The target is a leucine-rich repeat domain-containing protein from Bacteroides.

Target sequence: METIVDKHGVEYDIKQKVLIKASPELREEYIIHQNTEIIHPFAFMDCKKIESIVLPDKLQYIGTGSFLGCSALKHIDIPDSVLQISSNTFSGCI

Starting antibody Fv, numbered sequentially along each chain: VH: QVQLQESGPGLVAPSQSLSITCTVSGFSLSVYGINWVRQPPGKGLEWLGMILSRDYTMYNSALKSRLSISKDNSKSQVFLKMNSLHTDDTARYYCAREERAILDYWGQGTTLTVSS VL: DIVLTQSPASLSASVGETVTITCRASGNLFSMLAWYQQKQGKSPQLLVYYADSLADGVPSRFSGSGSGTQYSLKINSLQPEDFGSYYCQHYYQMPFTFGGGTKLEIK

A model of the two together, with the target as the first chain:
């Protein structure tokens, strides 16, 4: 598996177009890489400082528990490209 | 060195309750989750449920009414509790460390026999 | 629930052969699939995650592939220590079900 970590500590698999894991220190606004099609299960789990996440237009799947415990999250717009949102995706969000 | 060890009662009568303890070392339960998986004799693996690093629990829907998973971070222990046991619950029970939903380290498992 | 169907259920092969085990899902897994090896009398061990990524310490003769509903585990140049059972598991949605397993026997 070939992964990269961006300057905000967010890990991606570019080949598979997956956001694998975000840093729990992520804060304010994060813009997900535009080619991302999949958000991995638990990817943003307990990112308690993130307030806004911008989802890309190519996103197809939001994994189980992806935003679990994102207690500061104010906005998330689900693009029409999303085919399925897994259970417990937003548990613990405000 | 990451280690997980299950301990349980071995033999329990039907209709009784089960408690299995997973004791971990080499990592923190505040960082990693634990999944429970069982394997009846001669059969495949069945996922039972999980407890995540921040105490969120999730269960196999077929068993949810009978299962409870809890933990004590200070003791490095995770507990699987199951009530209303039947003979079909006879299996080897494993705990496994979870990172990003993937089970990278497993305990040796402990055998539960449910018999009169 | 997502059902994972493994085939074959059992397989015999000689040392040095290449074998392929398949896992078919009842719905798209988006590559949220892992493979586990269970040697007789032992705990399962992670081989592959995210469909095609080898876990640390896994020999390069193992490889995973697939996407959507069709996934495969390939073992090149089969070794005697590869005897045992192989399970796929998805982690796409609850419950995180396992396939029924494939028993690999060395001739």
């Amino acid at each position: 598996m070939e992964t990269i970590v961006d300057k905000h500590g967010v890990e991606y698999d570019i080949k598979q177009k997956v956001l694998i894991k975000a840093s729990p220190e992520l804060r304010e606004e994060y813009i997900i890489h535009q080619n991302t099609e999949i958000i991995h299960p638990f990817a943003f789990m307990d990112c308690k400082k993130i307030e806004s996440i911008v989802l890309p237009d190519k996103l197809q799947y939001i994994g189980t528990g992806s935003f679990l415990g994102c207690s500061a999250l104010k906005h998330i717009d689900i693009p029409d490209s999303v085919l399925q949102i897994s259970s417990n995706t937003f548990s613990g969000c405000i | 060195q990451v280690q997980l060890q299950e301990s349980g009662p071995g033999l329990v009568a039907p209709s009784q309750s089960l408690s299995i303890t997973c004791t971990v070392s080499g990592f923190s339960l505040s960082v990693y989750g634990i999944n429970w998986v069982r394997q009846p004799p001669g059969k495949g693996l069945e996922w039972l449920g999980m407890i995540l690093s921040r105490d969120y629990t999730m269960y196999n829907s077929a068993l949810k009414s009978r299962l409870s998973i809890s933990k004590d971070n200070s003791k490095s222990q995770v507990f699987l509790k199951m009530n209303s046991l039947h003979t079909d619950d006879t299996a080897r029970y494993y705990c496994a460390r979870e990172e990003r939903a993937i089970l990278d380290y497993w305990g040796q498992g402990t055998t539960l026999t449910v018999s009169s | 629930d997502i059902v994972l169907t493994q085939s074959p259920a059992s397989l015999s092969a000689s040392v040095g052969e290449t074998v392929t085990i398949t896992c078919r899902a009842s719905g798209n897994l988006f590559s949220m699939l892992a493979w586990y090896q269970q040697k007789q009398g032992k705990s399962p061990q992670l081989l592959v995650y995210y469909a095609d990524s080898l876990a640390d310490g896994v020999p390069s003769r193992f490889s995973g592939s697939g996407s959507g509903t069709q996934y495969s585990l390939k073992i090149n140049s089969l070794q005697p220590e590869d005897f045992g059972s192989y399970y796929c598991q998805h982690y796409y949605q609850m419950p995180f079900t396992f396939g029924g397993g494939t028993k690999l026997e060395i001739k």

All structures and outcomes here come from computation, not from experiment.

The first mutant carries light-chain Tyr92→Glu, in CDR-L3. For this variant, the predicted strength of binding grows greatly. The tyrosine packs against target Tyr61 and Gln84, hydrogen-bonds to Gln84 and reaches Tyr61 through its backbone. Glutamate keeps both bonds, adds a side-chain bond to Ser86, and makes new backbone bonds to Thr64 and Ser86. A flexible carboxylate seems to suit this patch of hydrogen-bond donors better than a bulky ring. The mutant becomes the current lead.

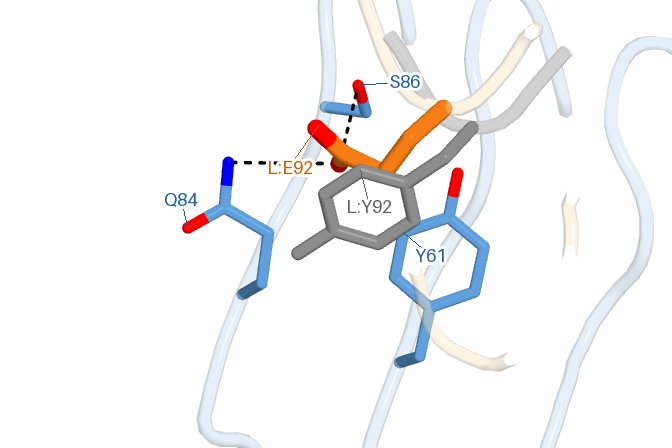
Light-chain Tyr92→Glu beside target Tyr61, Gln84 and Ser86, with the old side chain gray, the new one orange and target residues blue. Here and below, any dashes link polar atoms that lie close in one sampled model; the text goes by what most predictions agree on, which may be fewer bonds.

With heavy-chain Tyr56→Met and light-chain Phe30→Asp/Tyr91→Leu, predicted binding weakens sharply. No reliable structure emerges, so only the old contacts offer clues. Methionine cannot reproduce the hydrogen bond from Tyr56 to target Asp46, and aspartate puts a charge where Phe30 rests against target Tyr61, Leu83 and Gln84. Tyr91 only grazes the target.

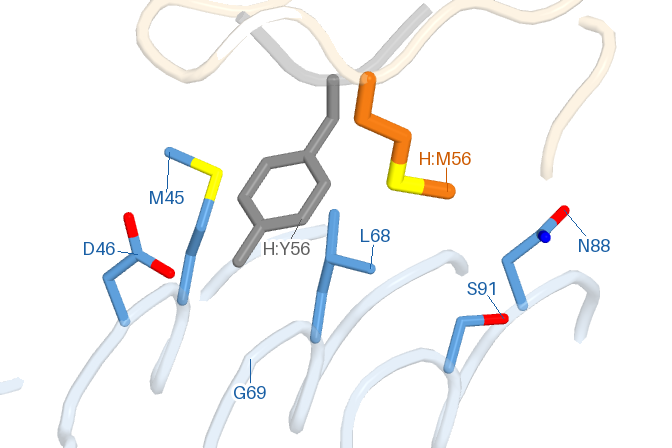
Heavy-chain Tyr56→Met, laid onto the earlier design's pose, near target Met45, Asp46 and Leu68.

The complex with the heavy-chain Leu52→Tyr/Arg54→Leu and light-chain Tyr50→Lys variant is predicted to be far less tight than the current lead's. Its geometry is uncertain. In the lead, Leu52 lies against target Phe42 and Met45, Arg54 forms a salt bridge with Asp46, and Tyr50 contacts Met1 and hydrogen-bonds to His40. Crowding at position 52 or loss of the ring at 50 could contribute, but the three effects cannot be separated.

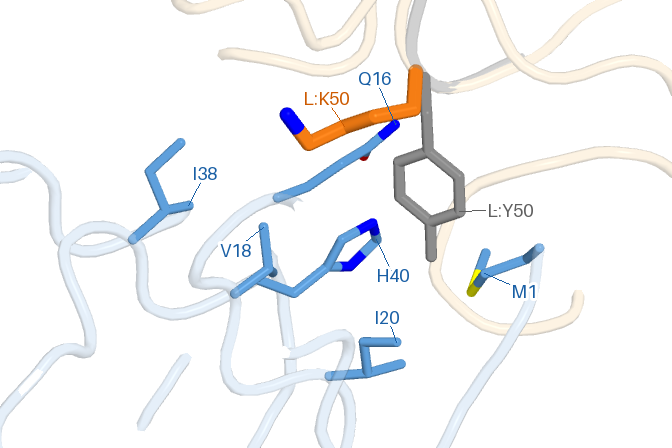
Light-chain Tyr50→Lys near target Met1, Gln16, Val18 and His40.

For the heavy-chain Tyr56→Phe/Ala101→Phe and light-chain Ser53→Thr variant, computed binding strength falls steeply. The model cannot place this antibody with confidence. Phe56 lacks the hydroxyl that bonds to target Asp46, and a large ring may not fit where Ala101 skims target Phe42. Ser53 has only slight contact to lose.

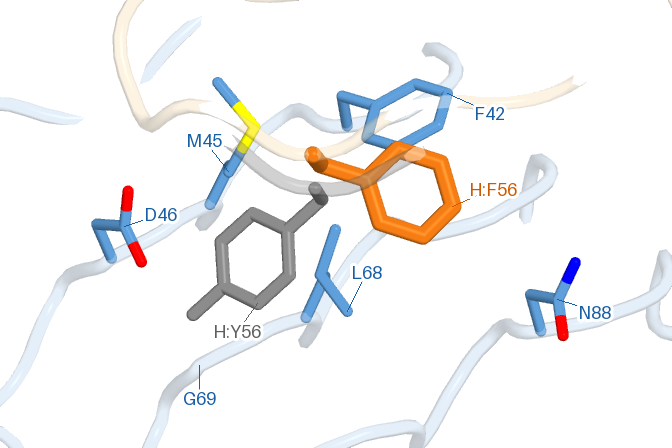
Heavy-chain Tyr56→Phe near target Met45, Asp46 and Leu68.

With heavy-chain Tyr56→Arg/Arg100→Lys and light-chain Tyr91→Phe, modelled binding is much weaker. The docking is again unresolved. Arg100, in CDR-H3, pairs with target Glu11 and lies along Ile20 and Lys21. Lysine preserves its charge but not its flat guanidinium group, while Arg56 removes the ring that covers target Leu68. Either may matter more than the change at peripheral Tyr91.

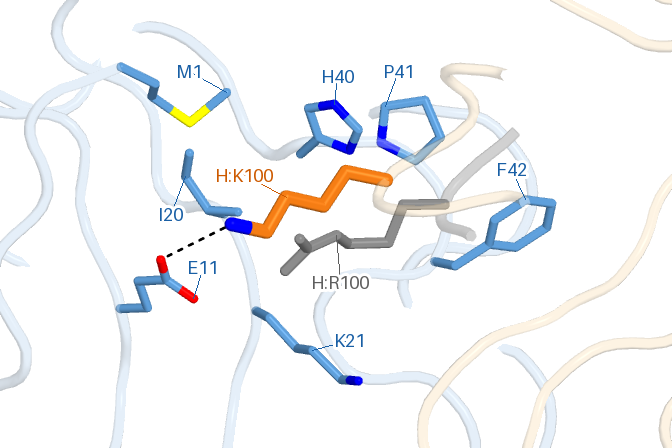
Heavy-chain Arg100→Lys near target Glu11, Ile20 and Lys21.

The heavy-chain Leu52→Val/Glu98→Arg/Arg100→Gln variant is expected to bind far less tightly than the current lead. No dependable arrangement is found. Neutral glutamine cannot form the salt bridge to target Glu11, the shorter valine may fall short of Phe42 and Met45, and Arg98 reverses a charge close to Phe42.

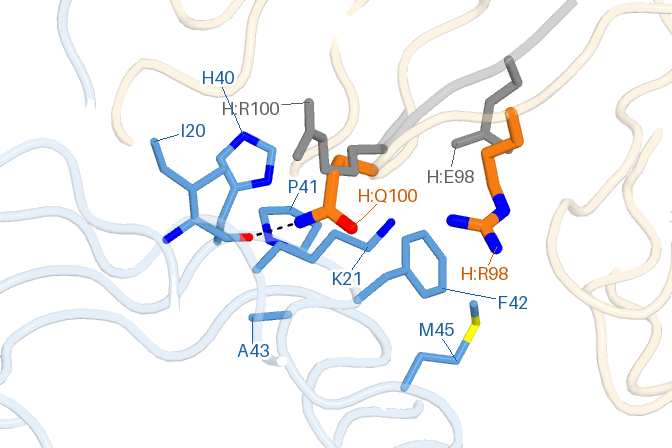
Heavy-chain Arg100→Gln/Glu98→Arg near target Ile20, Lys21 and Phe42.

For the heavy-chain Arg100→Val/Ala101→Asn and light-chain Phe30→Trp variant, predicted binding strength drops heavily. The new contacts cannot be read with confidence. Valine has neither the charge nor the reach to engage target Glu11, asparagine brings a polar group near Phe42, and tryptophan enlarges the ring lying on Tyr61, Leu83 and Gln84.

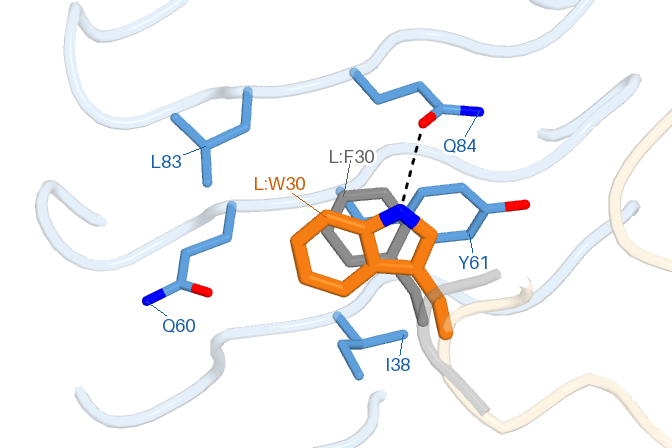
Light-chain Phe30→Trp near target Tyr61, Leu83 and Gln84.

With heavy-chain Ala101→Gln and light-chain Phe30→Leu/Gln93→Tyr, computed binding weakens greatly. This mutant also lacks a trustworthy structure. Leucine gives up the aromatic face against target Tyr61, and the other two substitutions add bulk at positions that only brush the target, perhaps more than they can accommodate.

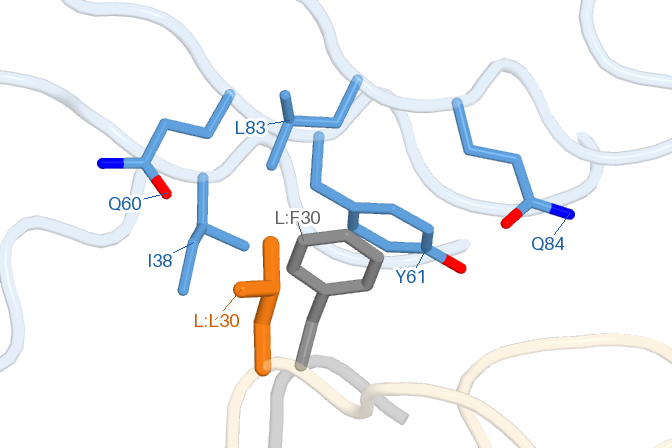
Light-chain Phe30→Leu near target Tyr61, Leu83 and Gln84.

The complex with the heavy-chain Tyr56→Ala and light-chain Glu92→Pro/Phe96→Ser variant is predicted to be much looser than the current lead's. Ala56 loses the bond to target Asp46 and scarcely reaches Leu68. Pro92 keeps its contacts with Tyr61 but loses the bonds to Thr64, Gln84 and Ser86. Ser96 no longer packs against Thr64. The combined losses probably account for the decline.

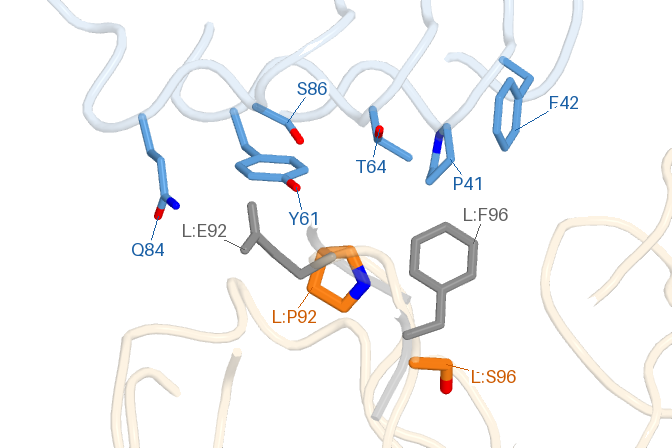
Light-chain Glu92→Pro/Phe96→Ser near target Tyr61, Thr64, Gln84 and Ser86.

For the variant with light-chain Phe30→Trp alone, predicted binding strength stays about the same. The indole keeps the old packing, extends to target Gln60 and hydrogen-bonds to Gln84, but light-chain Met94 loses packing against Thr64 and Ser87, which may offset the gain. The lead is unchanged. Since tryptophan is tolerated, the earlier loss with Trp30 probably involves its companions, heavy-chain Val100 and Asn101.

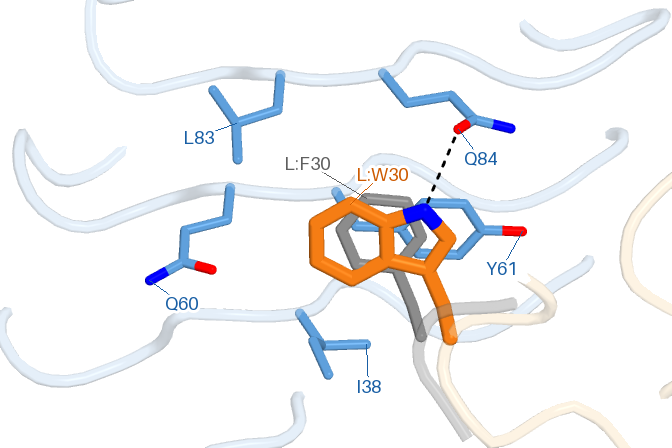
Light-chain Phe30→Trp beside target Gln60, Tyr61, Leu83 and Gln84.

With light-chain Phe30→Trp/Ser31→Lys/Met32→Leu, all in CDR-L1, predicted binding improves. Trp30 again spreads over more surface and bonds to target Gln84. Ser31 has no stable partner, whereas the longer lysine reaches Gln16 with a hydrogen bond. Leu32 keeps methionine's packing on Pro41 and Tyr61 but not on His40. As Trp30 alone makes little difference, the gain seems to require one or both of its neighbours. All three substitutions pass into the new lead.

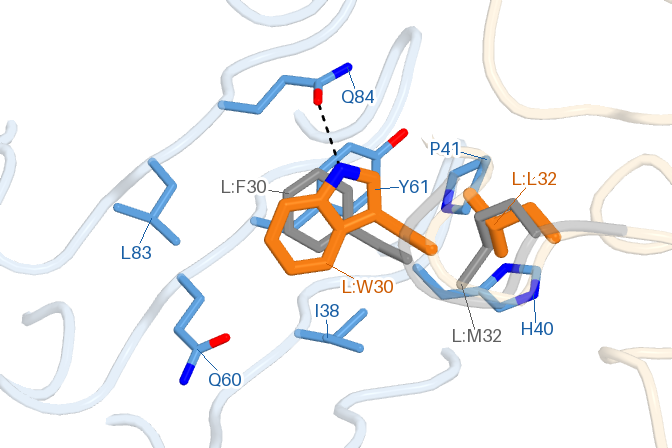
Light-chain Phe30→Trp/Met32→Leu near target Pro41, Tyr61, Leu83 and Gln84.

The heavy-chain Tyr56→Met/Arg100→Lys and light-chain Glu92→Ser variant is modelled as binding far less tightly than the current lead. Met56 still touches target Leu68 but leaves Asp46, while Lys100 retains the salt bridge to Glu11. Ser92 keeps the backbone bonds, yet appears too short for glutamate's side-chain bonds to Tyr61, Gln84 and Ser86. The lost hydrogen bonds at positions 56 and 92 are the likeliest explanation.

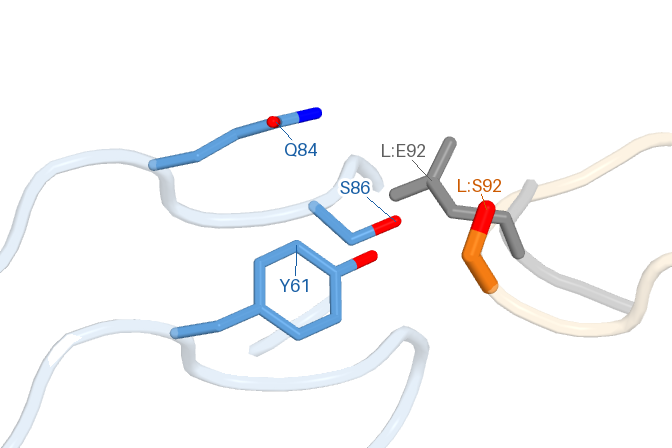
Light-chain Glu92→Ser beside target Tyr61, Gln84 and Ser86.

For the heavy-chain Tyr56→Trp and light-chain Tyr49→Asn/Ser53→Leu variant, expected binding strength shrinks. Trp56 preserves the bond to target Asp46 and the contact with Leu68, though it packs less on Asp46. Tyr49, a framework residue, and Ser53 both hydrogen-bond to the backbone of target Met1, and both bonds disappear, with Asn49 losing steady contact altogether. Heavy-chain Arg54 also comes near the like charge of target Lys48. The looser hold on Met1 is a plausible contributor.

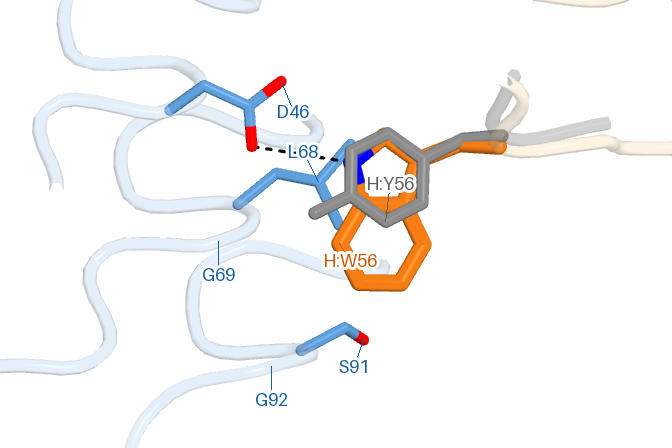
Heavy-chain Tyr56→Trp near target Asp46 and Leu68.

With heavy-chain Arg54→Gly/Glu98→Asp/Ile102→Thr, computed binding improves. Gly54 surrenders the salt bridge to target Asp46, and neither Asp98 nor Thr102 holds a steady contact, so the contacts do not explain the gain. The loops may settle more favorably, but no single substitution can be credited. The salt bridge is at least dispensable in this combination, which becomes the current lead.

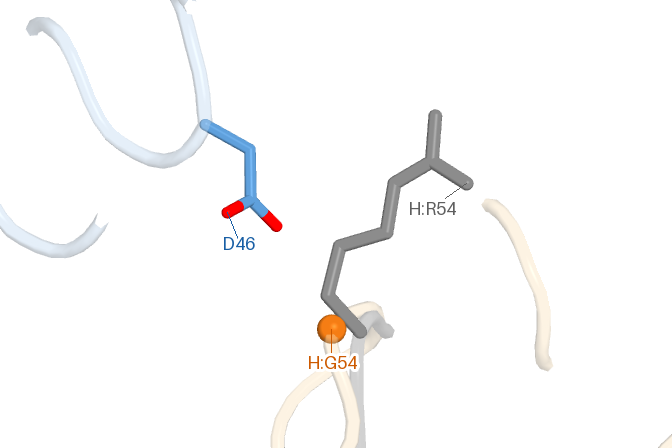
Heavy-chain Arg54→Gly beside target Asp46.

The complex with the light-chain Glu92→Leu/Gln93→His/Met94→Ala variant is predicted to be less tight than the current lead's. Leu92 keeps backbone bonds to target Tyr61 and Ser86, but loses the one to Thr64 and every side-chain hydrogen bond. His93 remains marginal, and Ala94 loses methionine's faint contacts. The result fits a preference for a carboxylate at position 92, although that substitution is not isolated here.

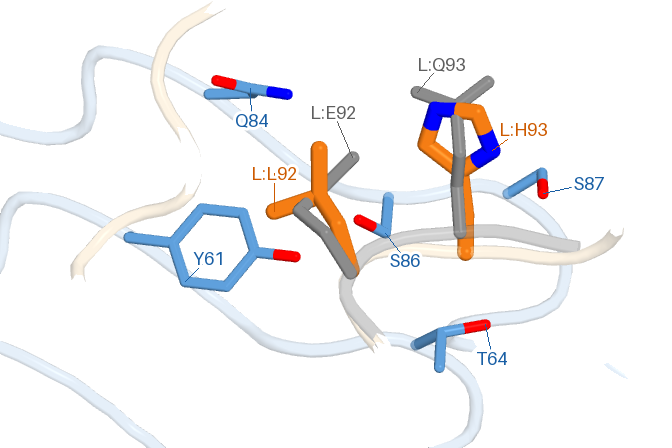
Light-chain Glu92→Leu/Gln93→His near target Tyr61, Thr64, Gln84 and Ser86.

The best design overall combines heavy-chain Arg54→Gly/Glu98→Asp/Ile102→Thr with light-chain Phe30→Trp/Ser31→Lys/Met32→Leu/Tyr92→Glu. It is predicted to bind far more strongly than the starting antibody, with a confidently modelled interface.

Final sequence: VH: QVQLQESGPGLVAPSQSLSITCTVSGFSLSVYGINWVRQPPGKGLEWLGMILSGDYTMYNSALKSRLSISKDNSKSQVFLKMNSLHTDDTARYYCARDERATLDYWGQGTTLTVSS VL: DIVLTQSPASLSASVGETVTITCRASGNLWKLLAWYQQKQGKSPQLLVYYADSLADGVPSRFSGSGSGTQYSLKINSLQPEDFGSYYCQHYEQMPFTFGGGTKLEIK

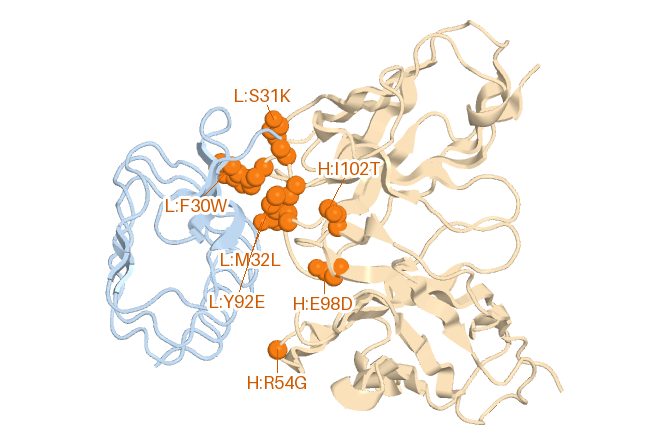
The whole final complex, with the target pale blue, the antibody pale orange and side chains that differ from the start as orange spheres.

The predictions most clearly favor glutamate at light-chain 92, hydrogen-bonding to target Tyr61, Gln84 and Ser86. Beside it, they favor an aromatic ring at light-chain 30 against Tyr61 and Leu83, with Lys31 reaching Gln16 and Leu32 covering Pro41. The best model also holds target Met1 with light-chain Tyr49, Tyr50 and Ser53, and surrounds Phe42 with nonpolar side chains: heavy-chain Met50, Leu52 and Ala101, and light-chain Phe96. At heavy-chain 56 the predictions favor tyrosine, which both bonds to Asp46 and covers Leu68, and at heavy-chain 100 arginine, which pairs with Glu11 and packs on Ile20. No charge is required at heavy-chain 54.

They disfavor mutants that strip the hydrogen-bonding side chain from light-chain 92, replace heavy-chain Tyr56 or Arg100, enlarge heavy-chain Ala101, or release target Met1. These warnings all rest on combined substitutions, so they apply more firmly to the combinations than to any one residue.